Student: The target is inosine-5-monophosphate dehydrogenase from Alphaproteobacteria: MTIAHILKHKGGTIMGVSPDHSLQEAAAILTDKRVGALVVLDSDGHLEGILSERDIVRLCAQVGAAAMTAKVADAMTKDVLTAAPKDKVDSALARMTDRRIRHLPVLDGQNLVGVVSIGDLVKAKIDEALQEADAMRAYIATG

The starting minibinder is: SFDLKKLNDAYNEIKSRIEEEIGKMGPEPKENFKKLVDLYNDVLKHYQNEAVYKMLKKVLKILYALLDEISDTDDELKDIVDDVL

Backbone model:
């Protein structure tokens, strides 16, 4: 199972913001669109970072009310780990848990083609494990 | 060539930590947790060969990822999981 498989089932909609947007505007987008993270894109459409609900909470804990006048660039994760569509889900999930990353932008070459969350990968792995257990039960029953 | 007690101890630790967070969990993570606990117990009933043990390890990996989704993990738990997986 690959990241491409996850994107196919999830859909390819990408929610982006500018590093110059206010954090309040970004928080409003996260809430309105019901997504856990936004990709941060420069004016040329290049990936600059990722901004999660946890990034906003972290900044609020550090600076209080001043977080609401901060810029996306001030709170975003700048050293963004990414995946490729051909990457295996198991490898991506292990990397996410090891690095404590919950969102992973997906690049096909230089093109941003989507974002996967750790929850997306967990759901896919549960469905796979249930299918394997059903096959195992059928094998044991016939043996 | 395997230690079922060590695997079950790691499973029970992860399960307990998820249970501590259950009040904060949204409906989808809660449902996923229930499916994984049910799956682990179901596979454990049929523990008689290496294929079953490998399946239990797979379920434990998914549970650890679920815990990481809903809360922060620590290095002690990571060491326990790495030793088993």
């Amino acid at each position: 199972m690959t990241i491409a498989h996850i994107l196919k089932h999830k859909g390819g909609t990408i929610m982006g913001v500018s590093p110059d947007h206010s954090l309040q505007e970004a928080a409003a987008i996260l809430t309105d669109k019901r997504v856990g993270a936004l990709v941060v894109l420069d004016s040329d459409g290049h990936l600059e970072g990722i901004l999660s609900e946890r990034d906003i909470v972290r900044l609020c804990a550090q600076v209080g009310a001043a977080a609401m006048t901060a810029k996306v660039a001030d709170a975003m994760t700048k050293d963004v780990l990414t995946a490729a569509p051909k990457d295996k889900v198991d490898s991506a999930l292990a990397r996410m848990t090891d690095r404590r990353i919950r969102h992973l932008p997906v690049l096909d070459g230089q093109n941003l083609v989507g974002v996967v969350s750790i929850g997306d990968l967990v759901k896919a792995k549960i469905d796979e494990a249930l299918q394997e257990a059903d096959a195992m039960r059928a094998y044991i029953a016939t043996g | 060539s395997f230690d079922l007690k060590k695997l079950n101890d790691a499973y029970n630790e992860i399960k307990s930590r998820i249970e501590e967070e259950i009040g904060k969990m949204g409906p989808e993570p809660k449902e996923n947790f229930k499916k994984l606990v049910d799956l682990y117990n179901d596979v454990l009933k049929h523990y008689q060969n290496e294929a079953v043990y490998k399946m239990l390890k797979k379920v434990l990996k998914i549970l650890y990822a679920l815990l990481d989704e809903i809360s922060d993990t620590d290095d002690e738990l990571k060491d326990i999981v790495d030793d088993v997986l």

Tutor: Every structure and binding effect here is computed, not measured.

Student: What would you expect from L39N in the binder's helix 2?

Tutor: Expect roughly unchanged binding. Leucine rests against target A129 and L130, while asparagine hydrogen-bonds to target D134 and meets R137. The binder also sits differently, so this is more than a local exchange. The starting design remains the incumbent.

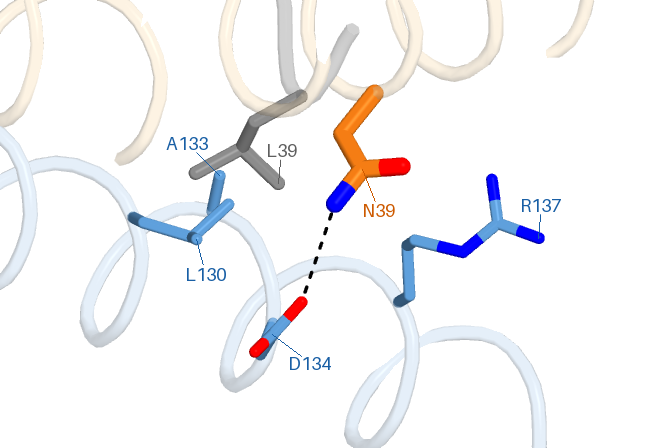
L39N near target L130, A133, D134 and R137, with the old binder overlaid on the new pose, the old side chain gray, the new one orange and target residues blue. These views use one predicted model apiece and draw its polar contacts as dashes; the text counts only contacts that most of the models share.

Student: Should D42F, further along helix 2, be considered a gain-of-binding variant?

Tutor: No, it is predicted to be neutral. A salt bridge with target R137 gives way to ring packing against that arginine, and binder L39 loses touch with target L130. The new packing may only offset those losses.

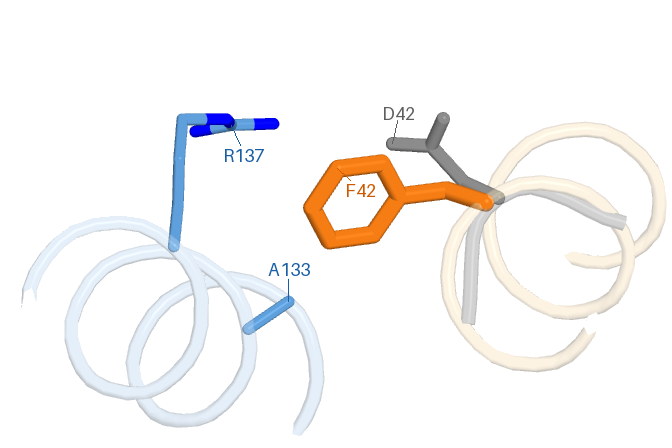
D42F beside target A133 and R137.

Student: Classify K58M, in helix 3, as affinity-enhancing, affinity-reducing or neutral.

Tutor: Neutral, by prediction. Lysine lies against target E132 and pairs with its charge. Methionine gives up the pairing but still touches E132 and adds target A129, which suggests that nonpolar contact can stand in for this salt bridge.

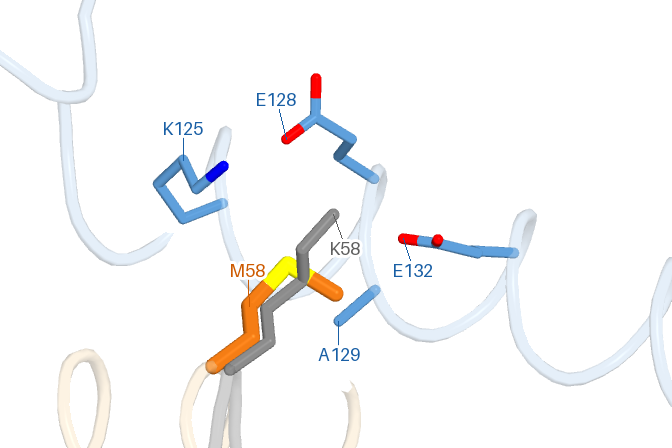
K58M with target K125, E128, A129 and E132.

Student: I only have budget for variants that improve binding. Does M55V qualify?

Tutor: It doesn't; computed binding is flat. From helix 3, methionine spans target A129, E132 and M136, whereas the shorter valine reaches only E132. Binder A65 picks up target I118, perhaps compensating.

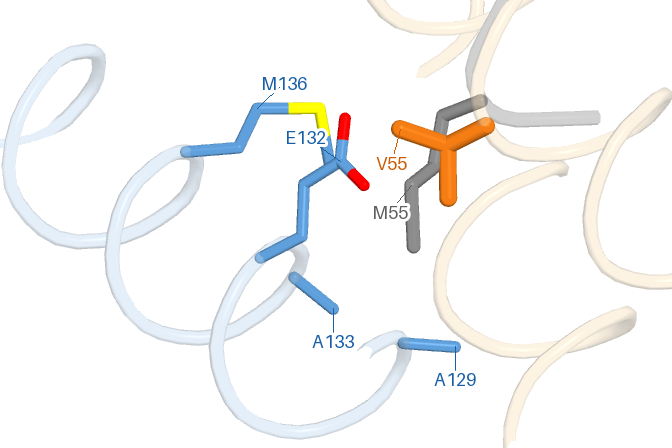
M55V with target A129, E132, A133 and M136.

Student: How does D75W, in helix 4, affect recognition of the target?

Tutor: Predicted recognition looks essentially the same. The salt bridge to target R100 becomes packing against D98 and R100. Elsewhere, binder L66 gains target V122, and binder D68 bonds with target T97 and R102. However, binder M55, A65 and D72 lose target A129, L93 and R102 respectively, so the changes seem to cancel.

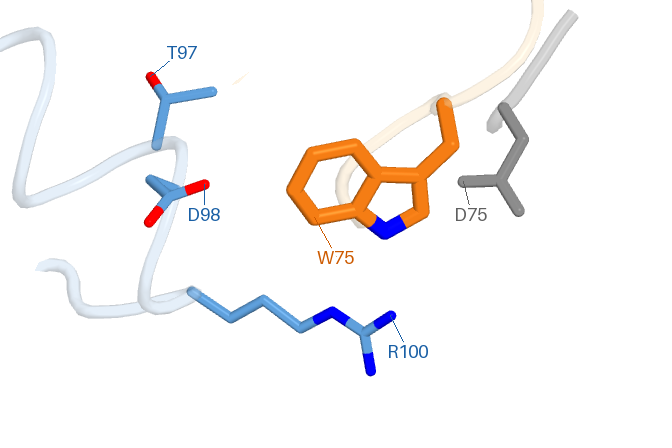
D75W beside target T97, D98 and R100.

Student: Up, down or flat: how does Y64F affect binding?

Tutor: Flat, as modelled. This helix 3 tyrosine only grazes target T97. Without the hydroxyl, the ring settles against that threonine, apparently too small a change to matter.

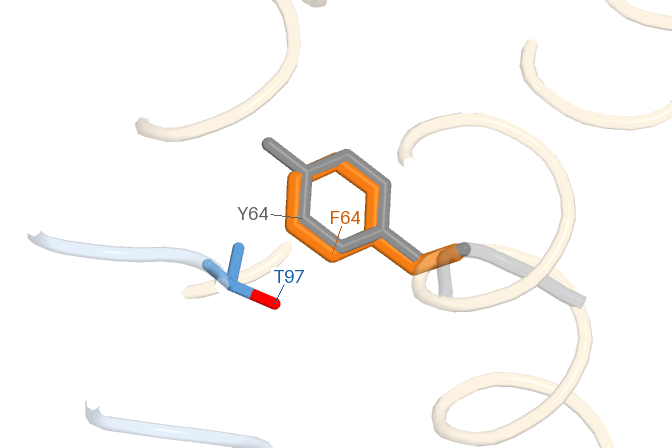
Y64F next to target T97.

Student: What would you expect from K78H, in helix 4?

Tutor: Expect about the same binding. Lysine forms a salt bridge with target D98, while histidine finds no lasting partner, so that bridge looks dispensable. The starting design is still the incumbent.

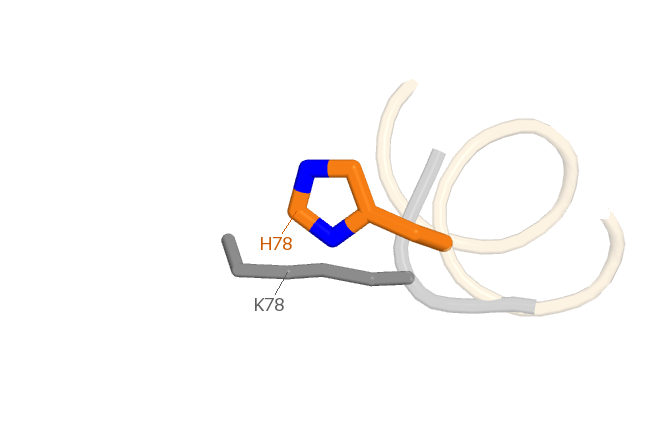
K78H, with the old binder overlaid on the new pose and no target residue near enough to draw.

Student: Should D74W, also in helix 4, count as a gain-of-binding variant?

Tutor: Yes, it gains predicted binding. Aspartate hardly reaches target R100, but tryptophan lies against target T97. Binder D68 also gains a salt bridge to target R102, while binder K78 loses its own to target D98. The broad ring probably covers surface that the small acid leaves unused. This variant becomes the incumbent.

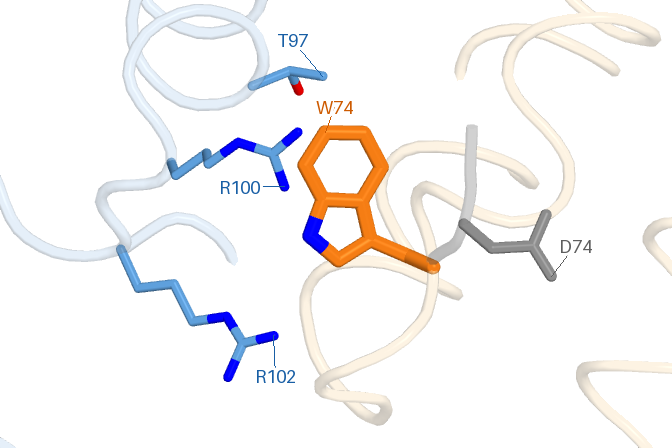
D74W near target T97, R100 and R102, with the old binder overlaid on the new pose.

Student: How would you classify L39Y, added to that incumbent?

Tutor: Affinity-reducing, by prediction. Leucine's contacts with target A129 and L130 give way to packing against A133 and R137 and hydrogen bonds to their backbone, in an altered pose. Asparagine also shifts the pose, without penalty, so tyrosine's bulk may be the difficulty. L39 stays.

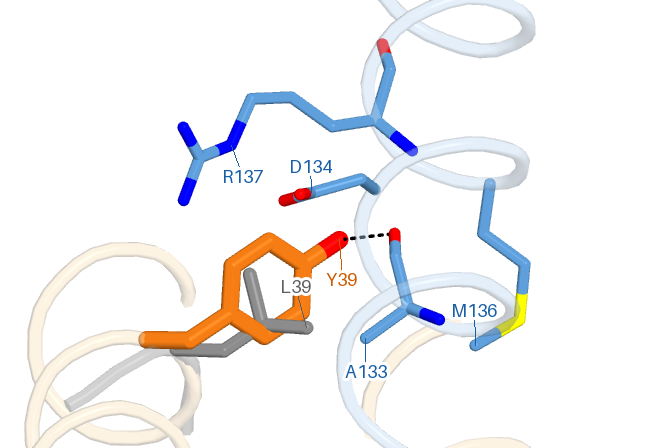
L39Y near target A133, D134, M136 and R137, with the old binder overlaid on the new pose.

Student: Does D72P, in the loop before helix 4, earn a place in my budget?

Tutor: It doesn't; predicted binding goes down. Aspartate forms salt bridges with target R54 and R102, which proline scarcely brushes. Losing the negative charge beside these arginines is a likely cause, though proline may also constrain the loop. The incumbent keeps D72.

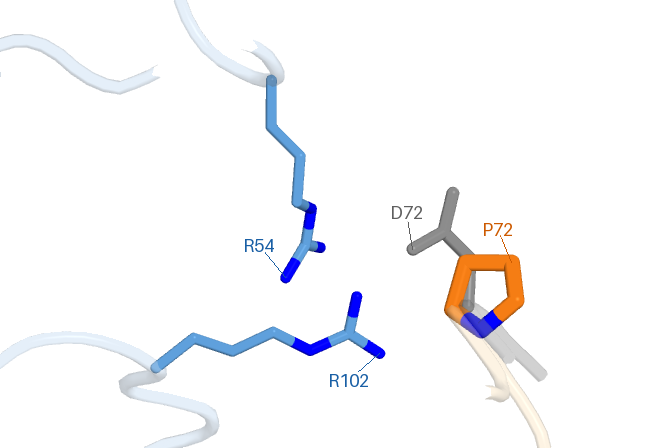
D72P with target R54 and R102.

Student: Could you help me understand what L36I, in helix 2, does to recognition?

Tutor: Modelled recognition is essentially unchanged. Both side chains sit against target I126, as suits hydrophobic residues of equal size. Binder Y47 loses contact with target I140 at no evident cost. The replacement is not kept.

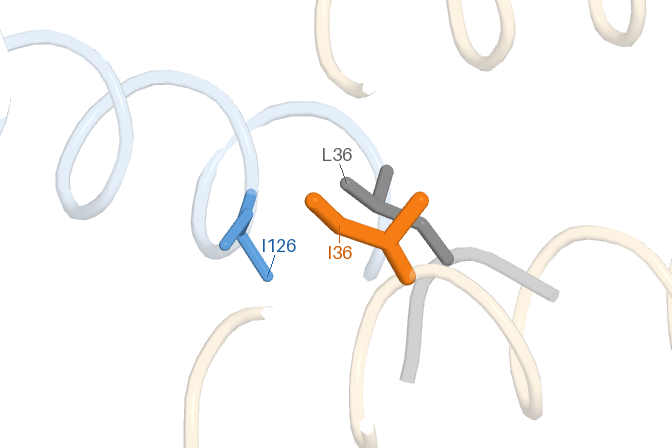
L36I beside target I126.

Student: Up, down or flat for L36Y?

Tutor: Down, and by a large predicted margin. Leucine nestles against target I126, but with tyrosine the binder cannot be placed reliably, so there are no new contacts to interpret. Since isoleucine is tolerated, I infer that the site takes a medium aliphatic chain more readily than a large ring with a polar tip. L36 stays.

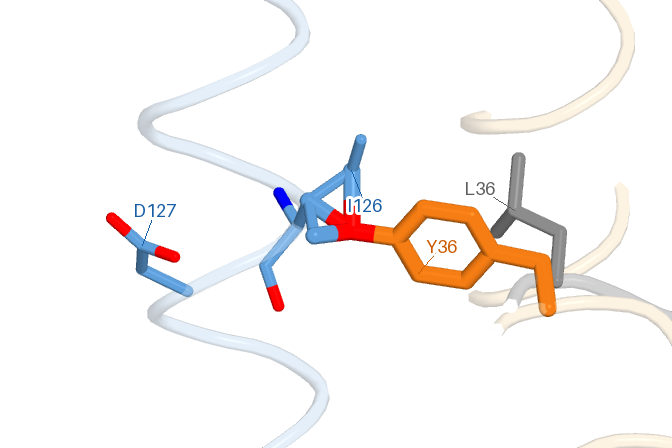
L36Y with target I126 and D127.

Student: What would you expect from D68N, in helix 3?

Tutor: Expect roughly unchanged binding. Both residues touch target I118 and make a backbone hydrogen bond with target R102. Asparagine exchanges the R102 salt bridge for hydrogen bonds to target T97 and R102, so the charge seems unnecessary. The incumbent stands.

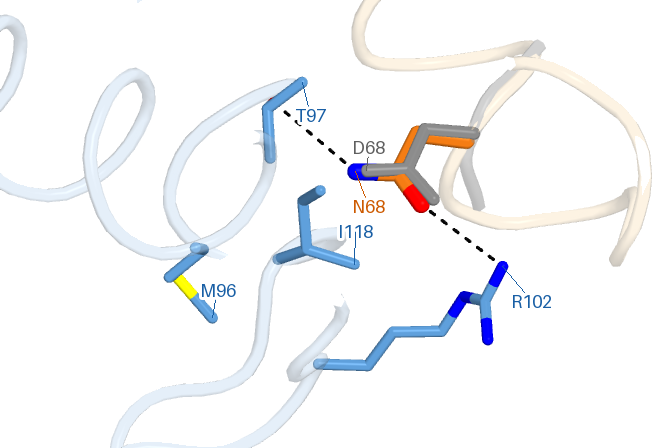
D68N among target M96, T97, R102 and I118.

Student: Should D68F be considered a gain-of-binding variant?

Tutor: Yes, it is predicted to gain binding. The salt bridge with target R102 goes, but the backbone hydrogen bond survives, and the ring fits among target M96, T97, R100, I101, R102 and I118. Binder E69 adds a backbone hydrogen bond with target R54. Filling this partly hydrophobic patch probably outweighs the polar bonds of aspartate or asparagine. D68F/D74W is now the incumbent.

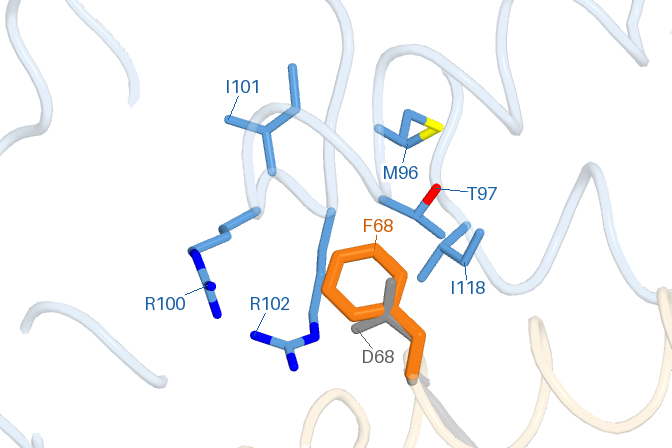
D68F among target M96, T97, R100, I101, R102 and I118.

Student: Is I62D, in helix 3, affinity-enhancing, affinity-reducing or neutral?

Tutor: Affinity-reducing, as computed. Isoleucine presses against target K125 and I126, while aspartate merely skims target A129. Binder E28 also loses its salt bridge with target K123. A short, charged side chain is presumably poor cover for this nonpolar surface, so I62 stays.

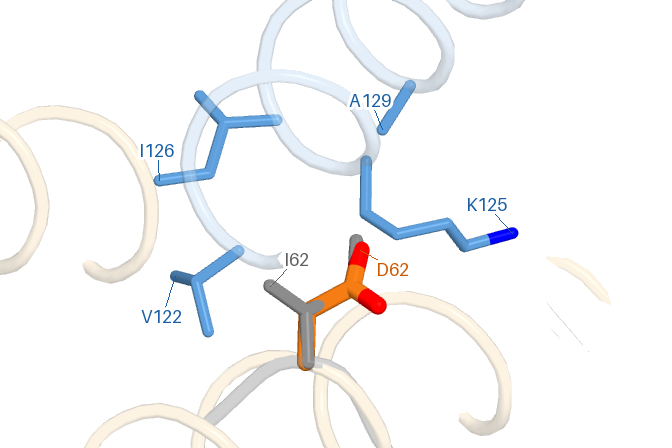
I62D with target V122, K125, I126 and A129.

Student: Does K35I, in helix 2, qualify for my budget?

Tutor: It qualifies; predicted binding goes up. Lysine leans on target I126, whereas isoleucine meets target L130. A branched hydrophobic chain plausibly suits this greasy stretch of helix better than a flexible, charged one. The replacement joins the incumbent.

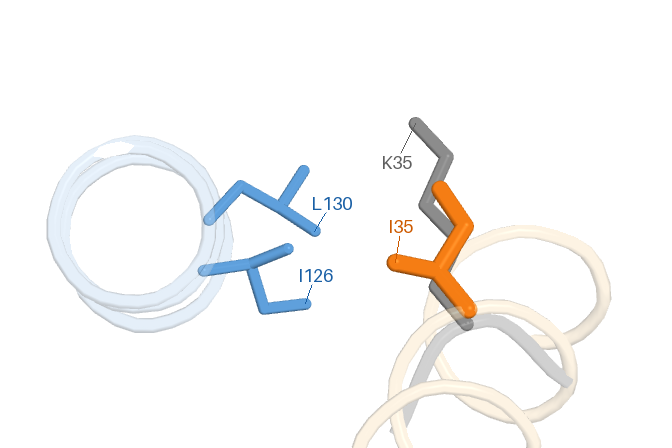
K35I beside target I126 and L130.

Student: Which design is best overall?

Tutor: K35I/D68F/D74W, which is predicted to bind far better than the start and has a confidently modelled interface. Its sequence is: SFDLKKLNDAYNEIKSRIEEEIGKMGPEPKENFKILVDLYNDVLKHYQNEAVYKMLKKVLKILYALLFEISDTWDELKDIVDDVL

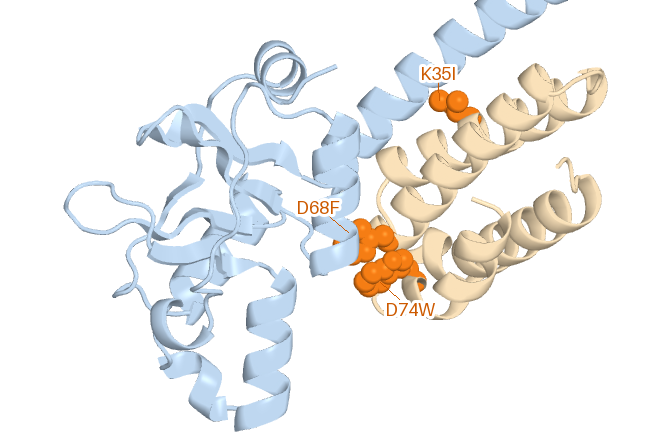
The whole final complex, with the target pale blue, the binder pale orange and the K35I/D68F/D74W side chains as orange spheres.

Student: What does this target want from a binder?

Tutor: Along the target helix bearing I126, A129 and L130, the predictions favor medium aliphatic side chains at binder positions 35, 36 and 62. Leucine also suits binder position 39, although asparagine is tolerated in a different pose.

Around target T97 and the R100 to R102 loop, they favor aromatic rings: phenylalanine at binder position 68 and tryptophan at 74. They also favor keeping binder D72, whose acid pairs with target R54 and R102. Other salt bridges seem more negotiable, since those from binder positions 42, 58, 75 and 78 can each be given up with little predicted effect.

They argue against tyrosine at binder position 39 and especially 36, aspartate at 62, and proline at 72. A ring is no general remedy either, as those introduced at binder positions 42 and 75 leave predicted binding level. Extra bulk appears to help where the target offers room and surface to cover.